# Mutating a nanobody against a Holliday junction resolvase

Target, a Holliday junction resolvase from Eubacteriales: MARTNYQRGYEIERKIVHQLTDQGYLVLRSAGSHSKIDVLGISKQRIVAVQSKRTKKFTPSVYKKEIQQIQEILQEYELGEKIDFEFWVWVDREGFRKWKVTDEVVKEVA

Starting nanobody: QVQLQESGGGLVQAGGSLRLSCAASGYTSKAYIMAWYRQAPGKEREFVAAISREGNTLYADSVKGRFTISRDNAKNTVYLQMNSLKPEDTAVYYCAALYLRRRFLKFYWGQGTQVTVSS

Here is the predicted structure of the unmutated complex.
Amino acid sequence: MARTNYQRGYEIERKIVHQLTDQGYLVLRSAGSHSKIDVLGISKQRIVAVQSKRTKKFTPSVYKKEIQQIQEILQEYELGEKIDFEFWVWVDREGFRKWKVTDEVVKEVA
Amino acid sequence: QVQLQESGGGLVQAGGSLRLSCAASGYTSKAYIMAWYRQAPGKEREFVAAISREGNTLYADSVKGRFTISRDNAKNTVYLQMNSLKPEDTAVYYCAALYLRRRFLKFYWGQGTQVTVSS
Repeated sequence: MARTNYQRGYEIERKIVHQLTDQGYLVLRSAGSHSKIDVLGISKQRIVAVQSKRTKKFTPSVYKKEIQQIQEILQEYELGEKIDFEFWVWVDREGFRKWKVTDEVVKEVA
Repeated sequence: QVQLQESGGGLVQAGGSLRLSCAASGYTSKAYIMAWYRQAPGKEREFVAAISREGNTLYADSVKGRFTISRDNAKNTVYLQMNSLKPEDTAVYYCAALYLRRRFLKFYWGQGTQVTVSS
């Protein structure tokens, strides 16, 4: 029986929390919420806000809506400090692919 | 809307101590972080310390072992105990509160309090 979209999203959020915690972030999450930001991490160097998706097969063009939503957040709020907005896609059996998102630029990161 | 008010800054000699306080007012929900940042003249604002609602803490390397962040949830107040102060700690110290609204990130800043450490 296939998992629901909610169950799949919850599992991915837990993976993000684990990865950021291992990297030394103090991690906040909005588990199960309809928030545009799934996980927030604070480190000594930066604050990172992560929205995530899960897929069996990565097709870059299908995430245009999600990227635009992040860009709307960037444009609508006065963010006075360095907050990095990232989009993470869990690709089944392959792991995360991650992008840094700014107003007009989307760049894949490690 | 959250409002933040810092206190406790001032002039102190090197090796001395100060305790900063930041009282948060307004209706706030779960899952936010309280933090301290500082800004020296001509420099970018830098992270000092943060504390989660659960009490987990994070410190900048330059202050670890000398500064202690704590919070009093009943008073909705965060503190920064600063010991063994150095002239390099001279800065305006800002209290910050970060929380995740349903769809939006919201970051609140205090007005800042001056800390001056003389040699």

Numbering runs sequentially along each chain, with no antibody scheme. All structures and binding outcomes here were predicted in silico, not measured.

The site centred on hydrophobic strand residues of the target: Leu26, Leu28, Leu40, Ile42 and Ile47. The binder covered them with Ile33 from CDR1, Ser52 and Leu58 from CDR2, and Leu98, Leu105 and Phe107 from CDR3. Its framework Phe47 and Asp61 met target Lys44, the latter through a salt bridge.

Each step mutated the current lead, meaning the best design up to that point.

## Step 1: leucine 105 to proline

Against the target, this mutation made for a better predicted binder and became the current lead. In CDR3, Leu105 had rested on target Leu40 and Ile83. Proline kept both and added Phe85, while binder Phe104 reached target Ile73. Proline restricts the backbone, so it may have favored a loop shape suited to this hydrophobic patch.

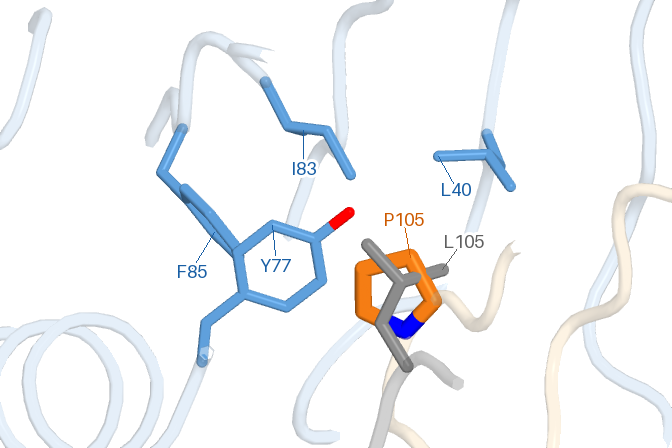
Leucine 105 (gray) to proline (orange), with target Leu40, Tyr77, Ile83 and Phe85 in blue. Throughout, dashed lines are the polar contacts of just the one model drawn; the text goes by what most predictions agree on, which may be fewer bonds.

## Step 2: phenylalanine 107 to threonine

With threonine here, the binder was expected to grip far more loosely than the current lead, so phenylalanine stayed. This CDR3 ring had lain against target Ile47 and Glu81. The variant could not be placed reliably, leaving only an inference: small, polar threonine probably supplied too little hydrophobic surface.

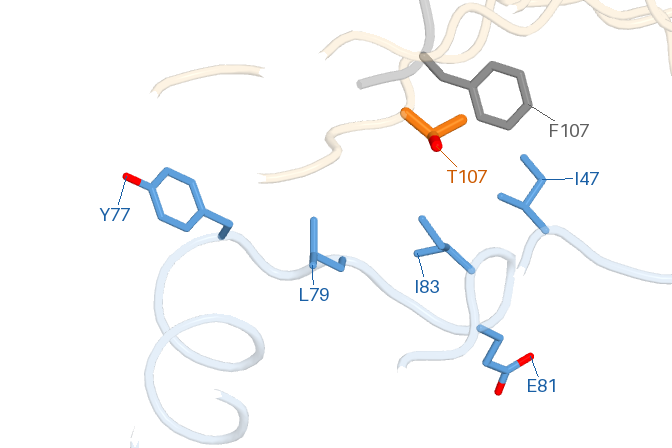
Phenylalanine 107 to threonine, with target Ile47, Tyr77, Glu81 and Ile83.

## Step 3: alanine 50 to asparagine, asparagine 56 to threonine

Predicted affinity was severely compromised, and the pair was dropped. Both original CDR2 residues had only grazed target Leu26, and the variant had no trustworthy bound arrangement. A larger polar group at position 50 may have crowded the interface, but neither mutation was tested alone.

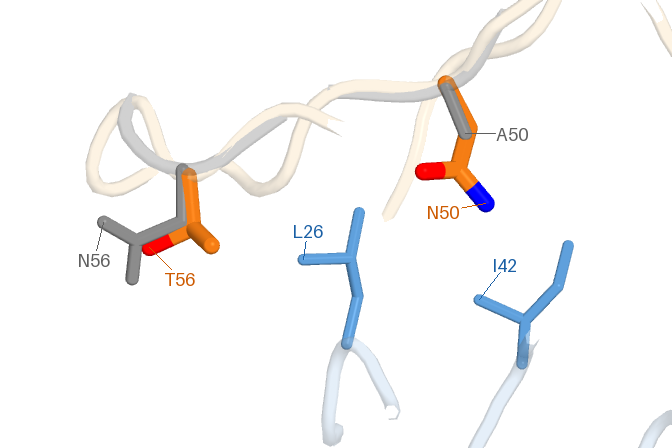
Alanine 50 to asparagine and asparagine 56 to threonine, laid onto the earlier pose beside target Leu26 and Ile42.

## Step 4: lysine 106 to isoleucine

This one went down as probably a worse binder in the model, and was discarded. Lys106 in CDR3 had no consistent partner, whereas isoleucine brushed target Tyr77. Binder Arg102 also gained backbone hydrogen bonds with target Ser35 and Lys36. Those apparent gains did not explain the decline.

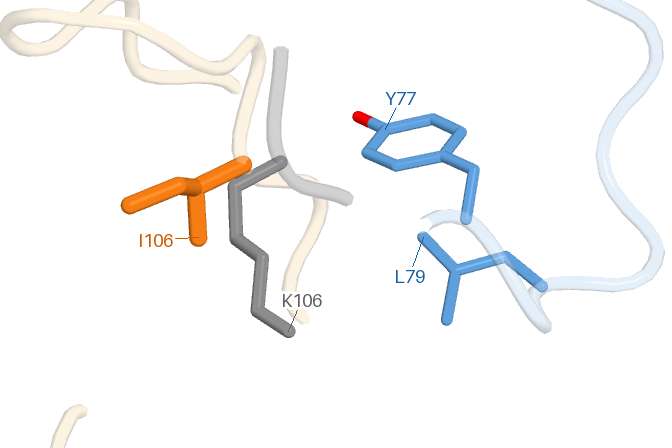
Lysine 106 to isoleucine, with target Tyr77 and Leu79.

## Step 5: arginine 101 to glycine

Glycine made for a better predicted binder and joined Pro105 in the current lead. Arg101 had held no lasting contact, and glycine merely skimmed target Ser35. With so little direct contact, the benefit may have come from giving CDR3 more backbone freedom or removing a bulky, charged side chain.

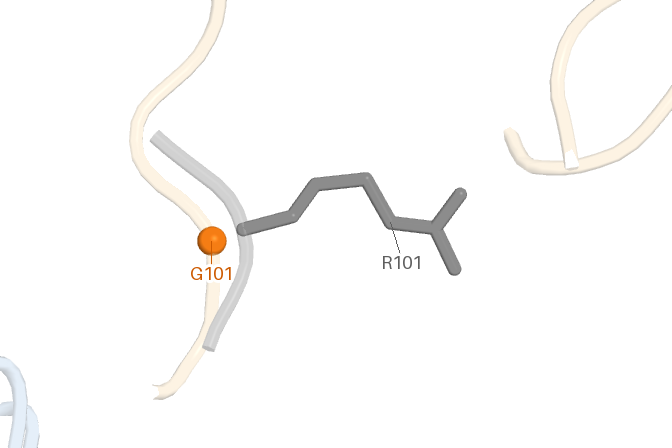
Arginine 101 to glycine, with no target residue near enough to draw.

## Step 6: leucine 98 to phenylalanine

Once mutated, the binder was expected to grip about as tightly as the current lead, which stood. This CDR3 position kept target Ile47 and traded Leu40 for Ile42. Binder Ile33 and Phe47 lost their hold on that same Ile42, while gains included a salt bridge from binder Glu44 to target Lys82. The ring seemed mainly to redistribute contacts.

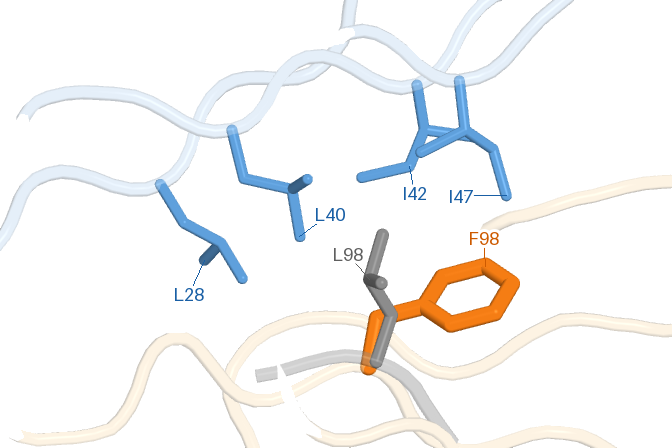
Leucine 98 to phenylalanine, with target Leu28, Leu40, Ile42 and Ile47.

## Step 7: leucine 98 to isoleucine, tyrosine 99 to methionine

Predicted affinity was essentially unaltered, and neither mutation was kept. Position 98 moved from target Leu40 and Ile47 to Ile42, while methionine, like tyrosine, only grazed target Leu28. Among other shifts, binder Pro105 gained target Ile37 but lost Phe85. Gains and losses plausibly cancelled.

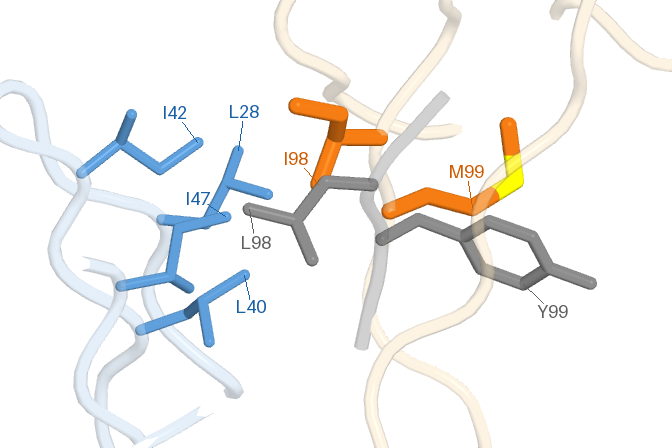
Leucine 98 to isoleucine and tyrosine 99 to methionine, with target Leu28, Leu40, Ile42 and Ile47.

## Step 8: arginine 103 to tyrosine

The prediction read as probably a neutral change, so arginine remained. Its hydrogen bond with target Lys36, backbone to backbone, gave way to faint contacts from target His34 to Ile37. Binder Phe107 and Trp109 also came off target Glu81, suggesting that those contacts mattered little.

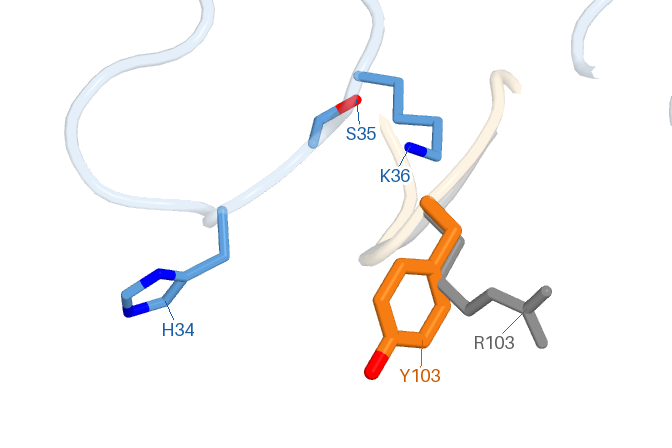
Arginine 103 to tyrosine, with target His34, Ser35 and Lys36.

## Step 9: isoleucine 51 to leucine, serine 52 to arginine

Together these made for a far worse predicted binder and were set aside. In the current lead, both CDR2 positions lightly touched target Leu26. Leucine did the same, while arginine hydrogen-bonded to the backbone of target Val27, and binder Pro105 gained contacts too. None of that explained the drop. Fitting a long, charged residue beside a hydrophobic strand may have been costly, though its effect was not isolated.

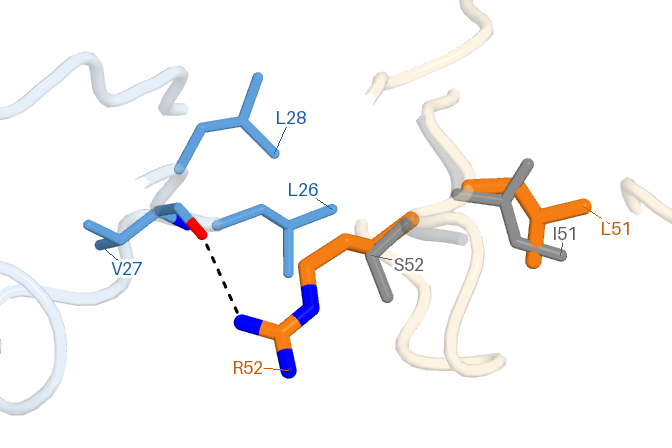
Serine 52 to arginine and isoleucine 51 to leucine, with target Leu26, Val27 and Leu28.

## Step 10: lysine 106 to serine

With serine in place, the modelled grip roughly matched that of the current lead, and lysine stayed. Neither residue engaged the target steadily. Binder Leu98 and Leu100 gained target Ile42 and Val39 respectively, while contacts with target Glu81 were lost. Given the isoleucine result, position 106 may have preferred a polar residue, charged or not.

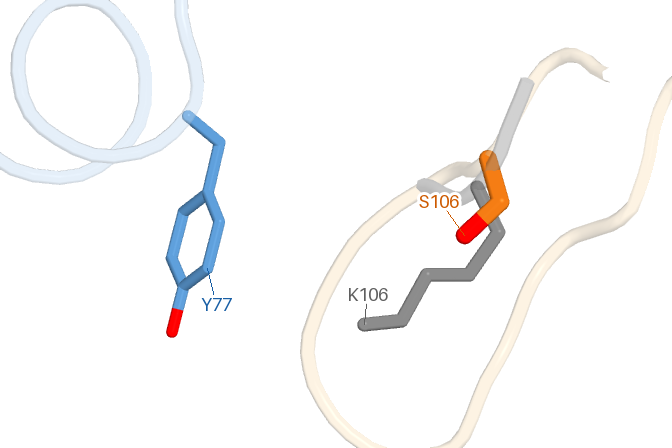
Lysine 106 to serine, with target Tyr77.

## Step 11: phenylalanine 104 to glycine, phenylalanine 107 to isoleucine

Predicted affinity improved, and both mutations entered the current lead. Position 104 gave up target Ile73 for glancing contacts with Ile37 and Tyr77, and position 107 shifted from target Ile47 and Glu81 to Ile83. Binder Ile33 gained target Val27, binder Leu100 gained target Val39, and binder Leu98 exchanged target Leu40 for Ile42.

Shedding two rings may have let CDR3 settle better against the strands, although neither mutation could be credited alone. Unlike the earlier threonine, isoleucine kept position 107 hydrophobic.

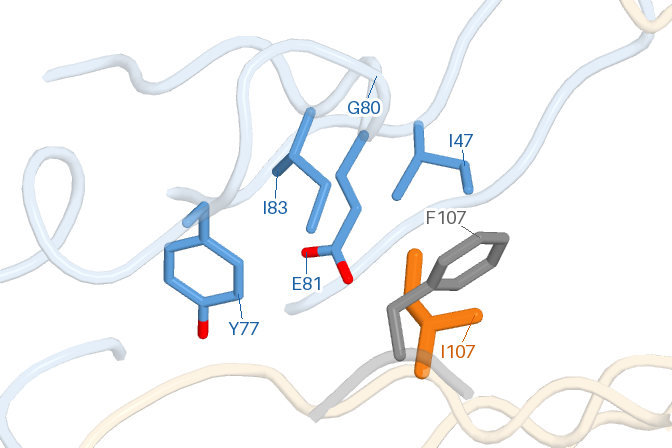
Phenylalanine 107 to isoleucine, with target Ile47, Tyr77, Glu81 and Ile83.

## Step 12: threonine 57 to leucine, arginine 102 to tyrosine

The model marked this pair as probably neutral, and it was not carried forward. Position 57 in CDR2 skimmed target Leu26 either way. Tyrosine preserved arginine's backbone hydrogen bond with target Lys36 and also leaned on target His34, without evident benefit.

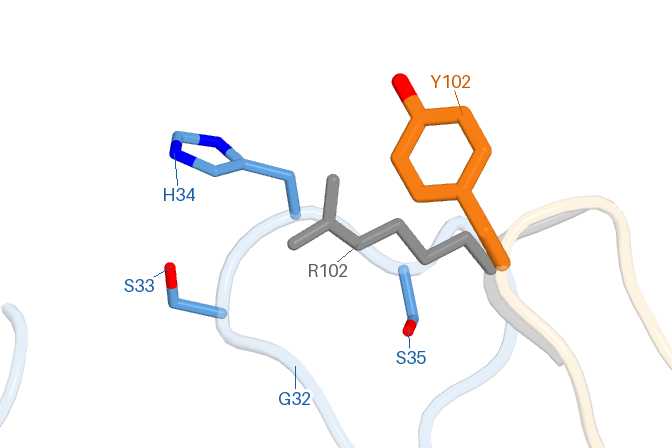
Arginine 102 to tyrosine, with target Gly32, Ser33, His34 and Ser35.

## Step 13: proline 105 to isoleucine

Isoleucine made for a worse predicted binder, so proline was retained. Both nestled among target Leu40, Tyr77, Ile83 and Phe85, with a backbone hydrogen bond to Tyr77, and isoleucine even added target Ala49. Proline had now beaten two larger aliphatic residues, which suggested that its backbone constraint mattered more than extra bulk.

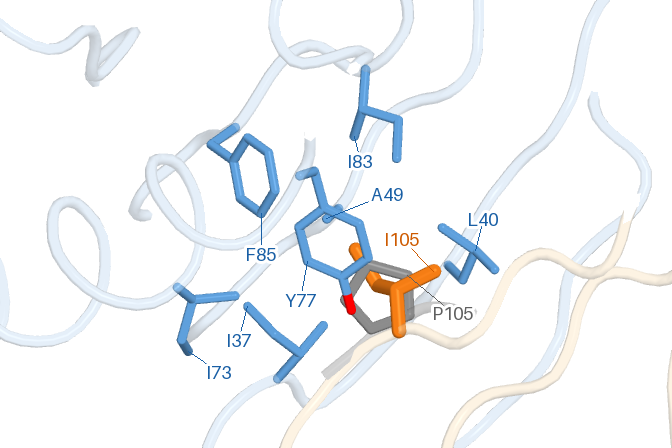
Proline 105 to isoleucine, with target Leu40, Ala49, Tyr77, Ile83 and Phe85.

## Step 14: leucine 58 to tryptophan

Carrying tryptophan, the binder was expected to hold far more loosely than the current lead, and the mutation was rejected. Leu58 in CDR2 had spanned target Leu26, Ser43 and Lys44. Tryptophan kept Leu26 but left the other two, lying against target Gly24 and hydrogen-bonding to its backbone. The indole was probably too large for leucine's place.

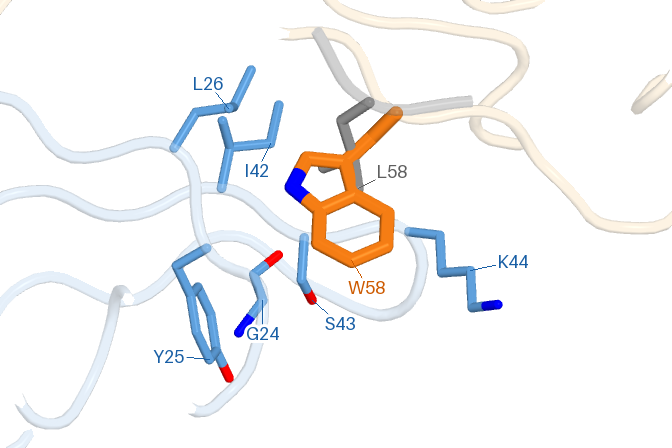
Leucine 58 to tryptophan, with target Gly24, Leu26, Ser43 and Lys44.

## Step 15: asparagine 56 to lysine

Computed affinity was about the same, leaving the current lead in place. Both residues made only marginal contact with target Leu26. This CDR2 position appeared peripheral enough to accept added length and charge.

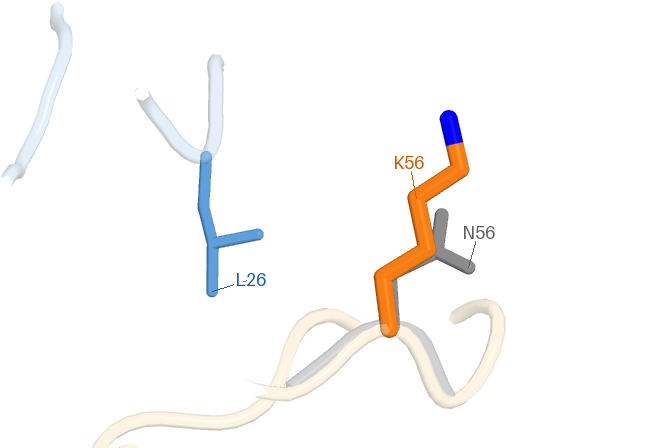
Asparagine 56 to lysine, with target Leu26.

## Step 16: arginine 102 to glutamate

The charge reversal registered as probably neutral for predicted binding and was not adopted. The hydrogen bond with target Lys36 survived. Because it joined two backbones, it could plausibly form equally well with arginine, tyrosine or glutamate.

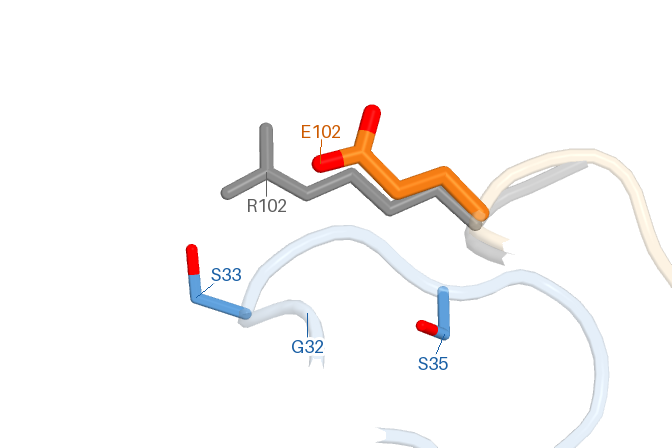
Arginine 102 to glutamate, with target Gly32, Ser33 and Ser35.

## Step 17: threonine 57 to aspartate

Aspartate made for an essentially unchanged binder in the prediction, so threonine stayed. Like threonine and leucine before it, it just brushed target Leu26, suggesting that this side chain contributed little.

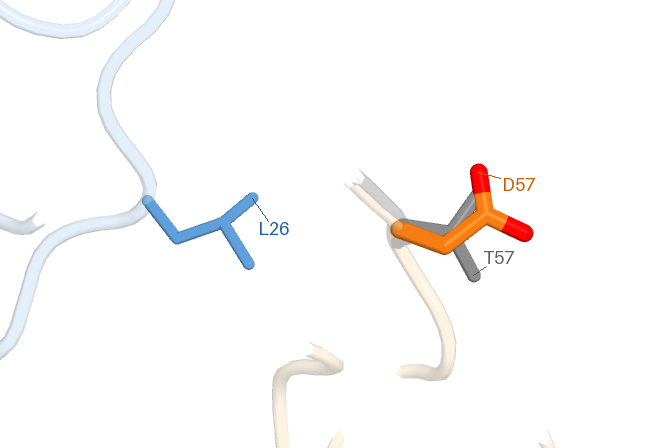
Threonine 57 to aspartate, with target Leu26.

## Step 18: leucine 58 to asparagine

After this mutation, the binder was expected to hold about as tightly as the current lead, which was kept. Asparagine stayed on target Leu26 and replaced packing against Ser43 and Lys44 with hydrogen bonds to the backbones of target Gly24 and Ile42. Binder Ala50 and Asp61 gained packing against target Ile42 and Lys44 respectively. Being close to leucine in size, asparagine apparently fitted well enough for these contacts to compensate.

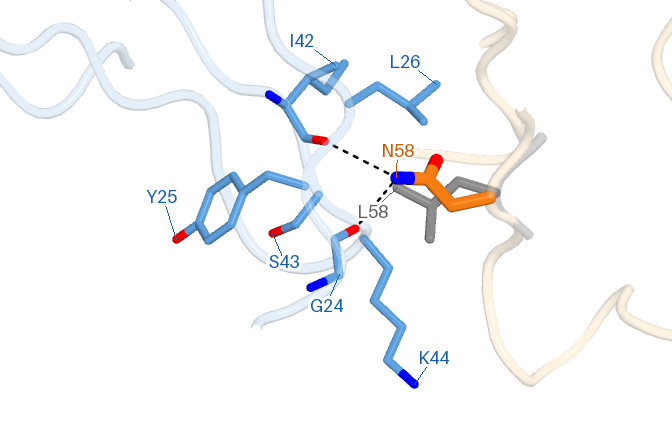
Leucine 58 to asparagine, with target Gly24, Leu26, Ile42, Ser43 and Lys44.

## The resulting design

The best design overall came from step 11 and was predicted to bind far better than the start, with a confidently modelled interface. All its mutations lay in CDR3: arginine 101 to glycine, phenylalanine 104 to glycine, leucine 105 to proline and phenylalanine 107 to isoleucine.

Final nanobody: QVQLQESGGGLVQAGGSLRLSCAASGYTSKAYIMAWYRQAPGKEREFVAAISREGNTLYADSVKGRFTISRDNAKNTVYLQMNSLKPEDTAVYYCAALYLGRRGPKIYWGQGTQVTVSS

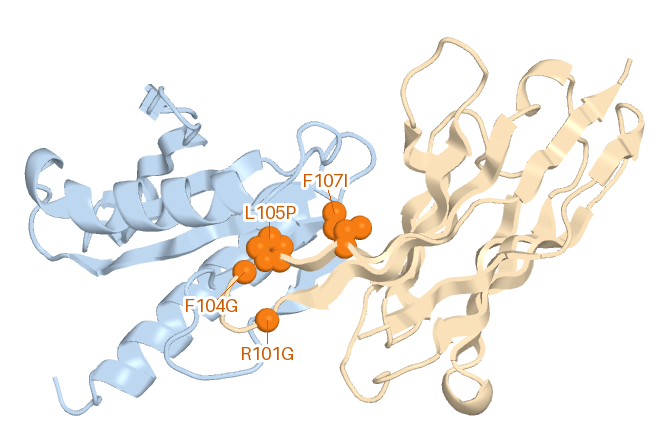
The final complex, with the target pale blue, the binder pale orange and the mutated side chains as orange spheres.

## What this target wanted from a binder

The predictions favored hydrophobic coverage of the target's strands. Binder Ile33 covered target Leu26 to Leu28 and Ile42, binder Leu98 met target Ile42 and Ile47, and binder Leu100 spread over a patch including target Leu28, Val39 and Leu40. The framework's Phe47 and Asp61 held target Lys44. Of these binder positions only 98 was varied, and it tolerated other hydrophobic residues.

In CDR3, the predictions favored proline at 105, against target Leu40, Tyr77, Ile83 and Phe85, along with glycine at 101 and a hydrophobic residue at 107, best as isoleucine paired with glycine at 104. Position 102 bonded through its backbone and accepted either charge. In CDR2, position 58 suited a medium-sized residue, while 56 and 57 appeared permissive.

They argued against threonine at 107, tryptophan at 58, isoleucine at 105 or 106, and the paired mutations that put larger polar residues at 50 or 52. Added contacts alone were a poor guide: every predicted improvement came with smaller CDR3 side chains and a hydrophobic face that stayed intact.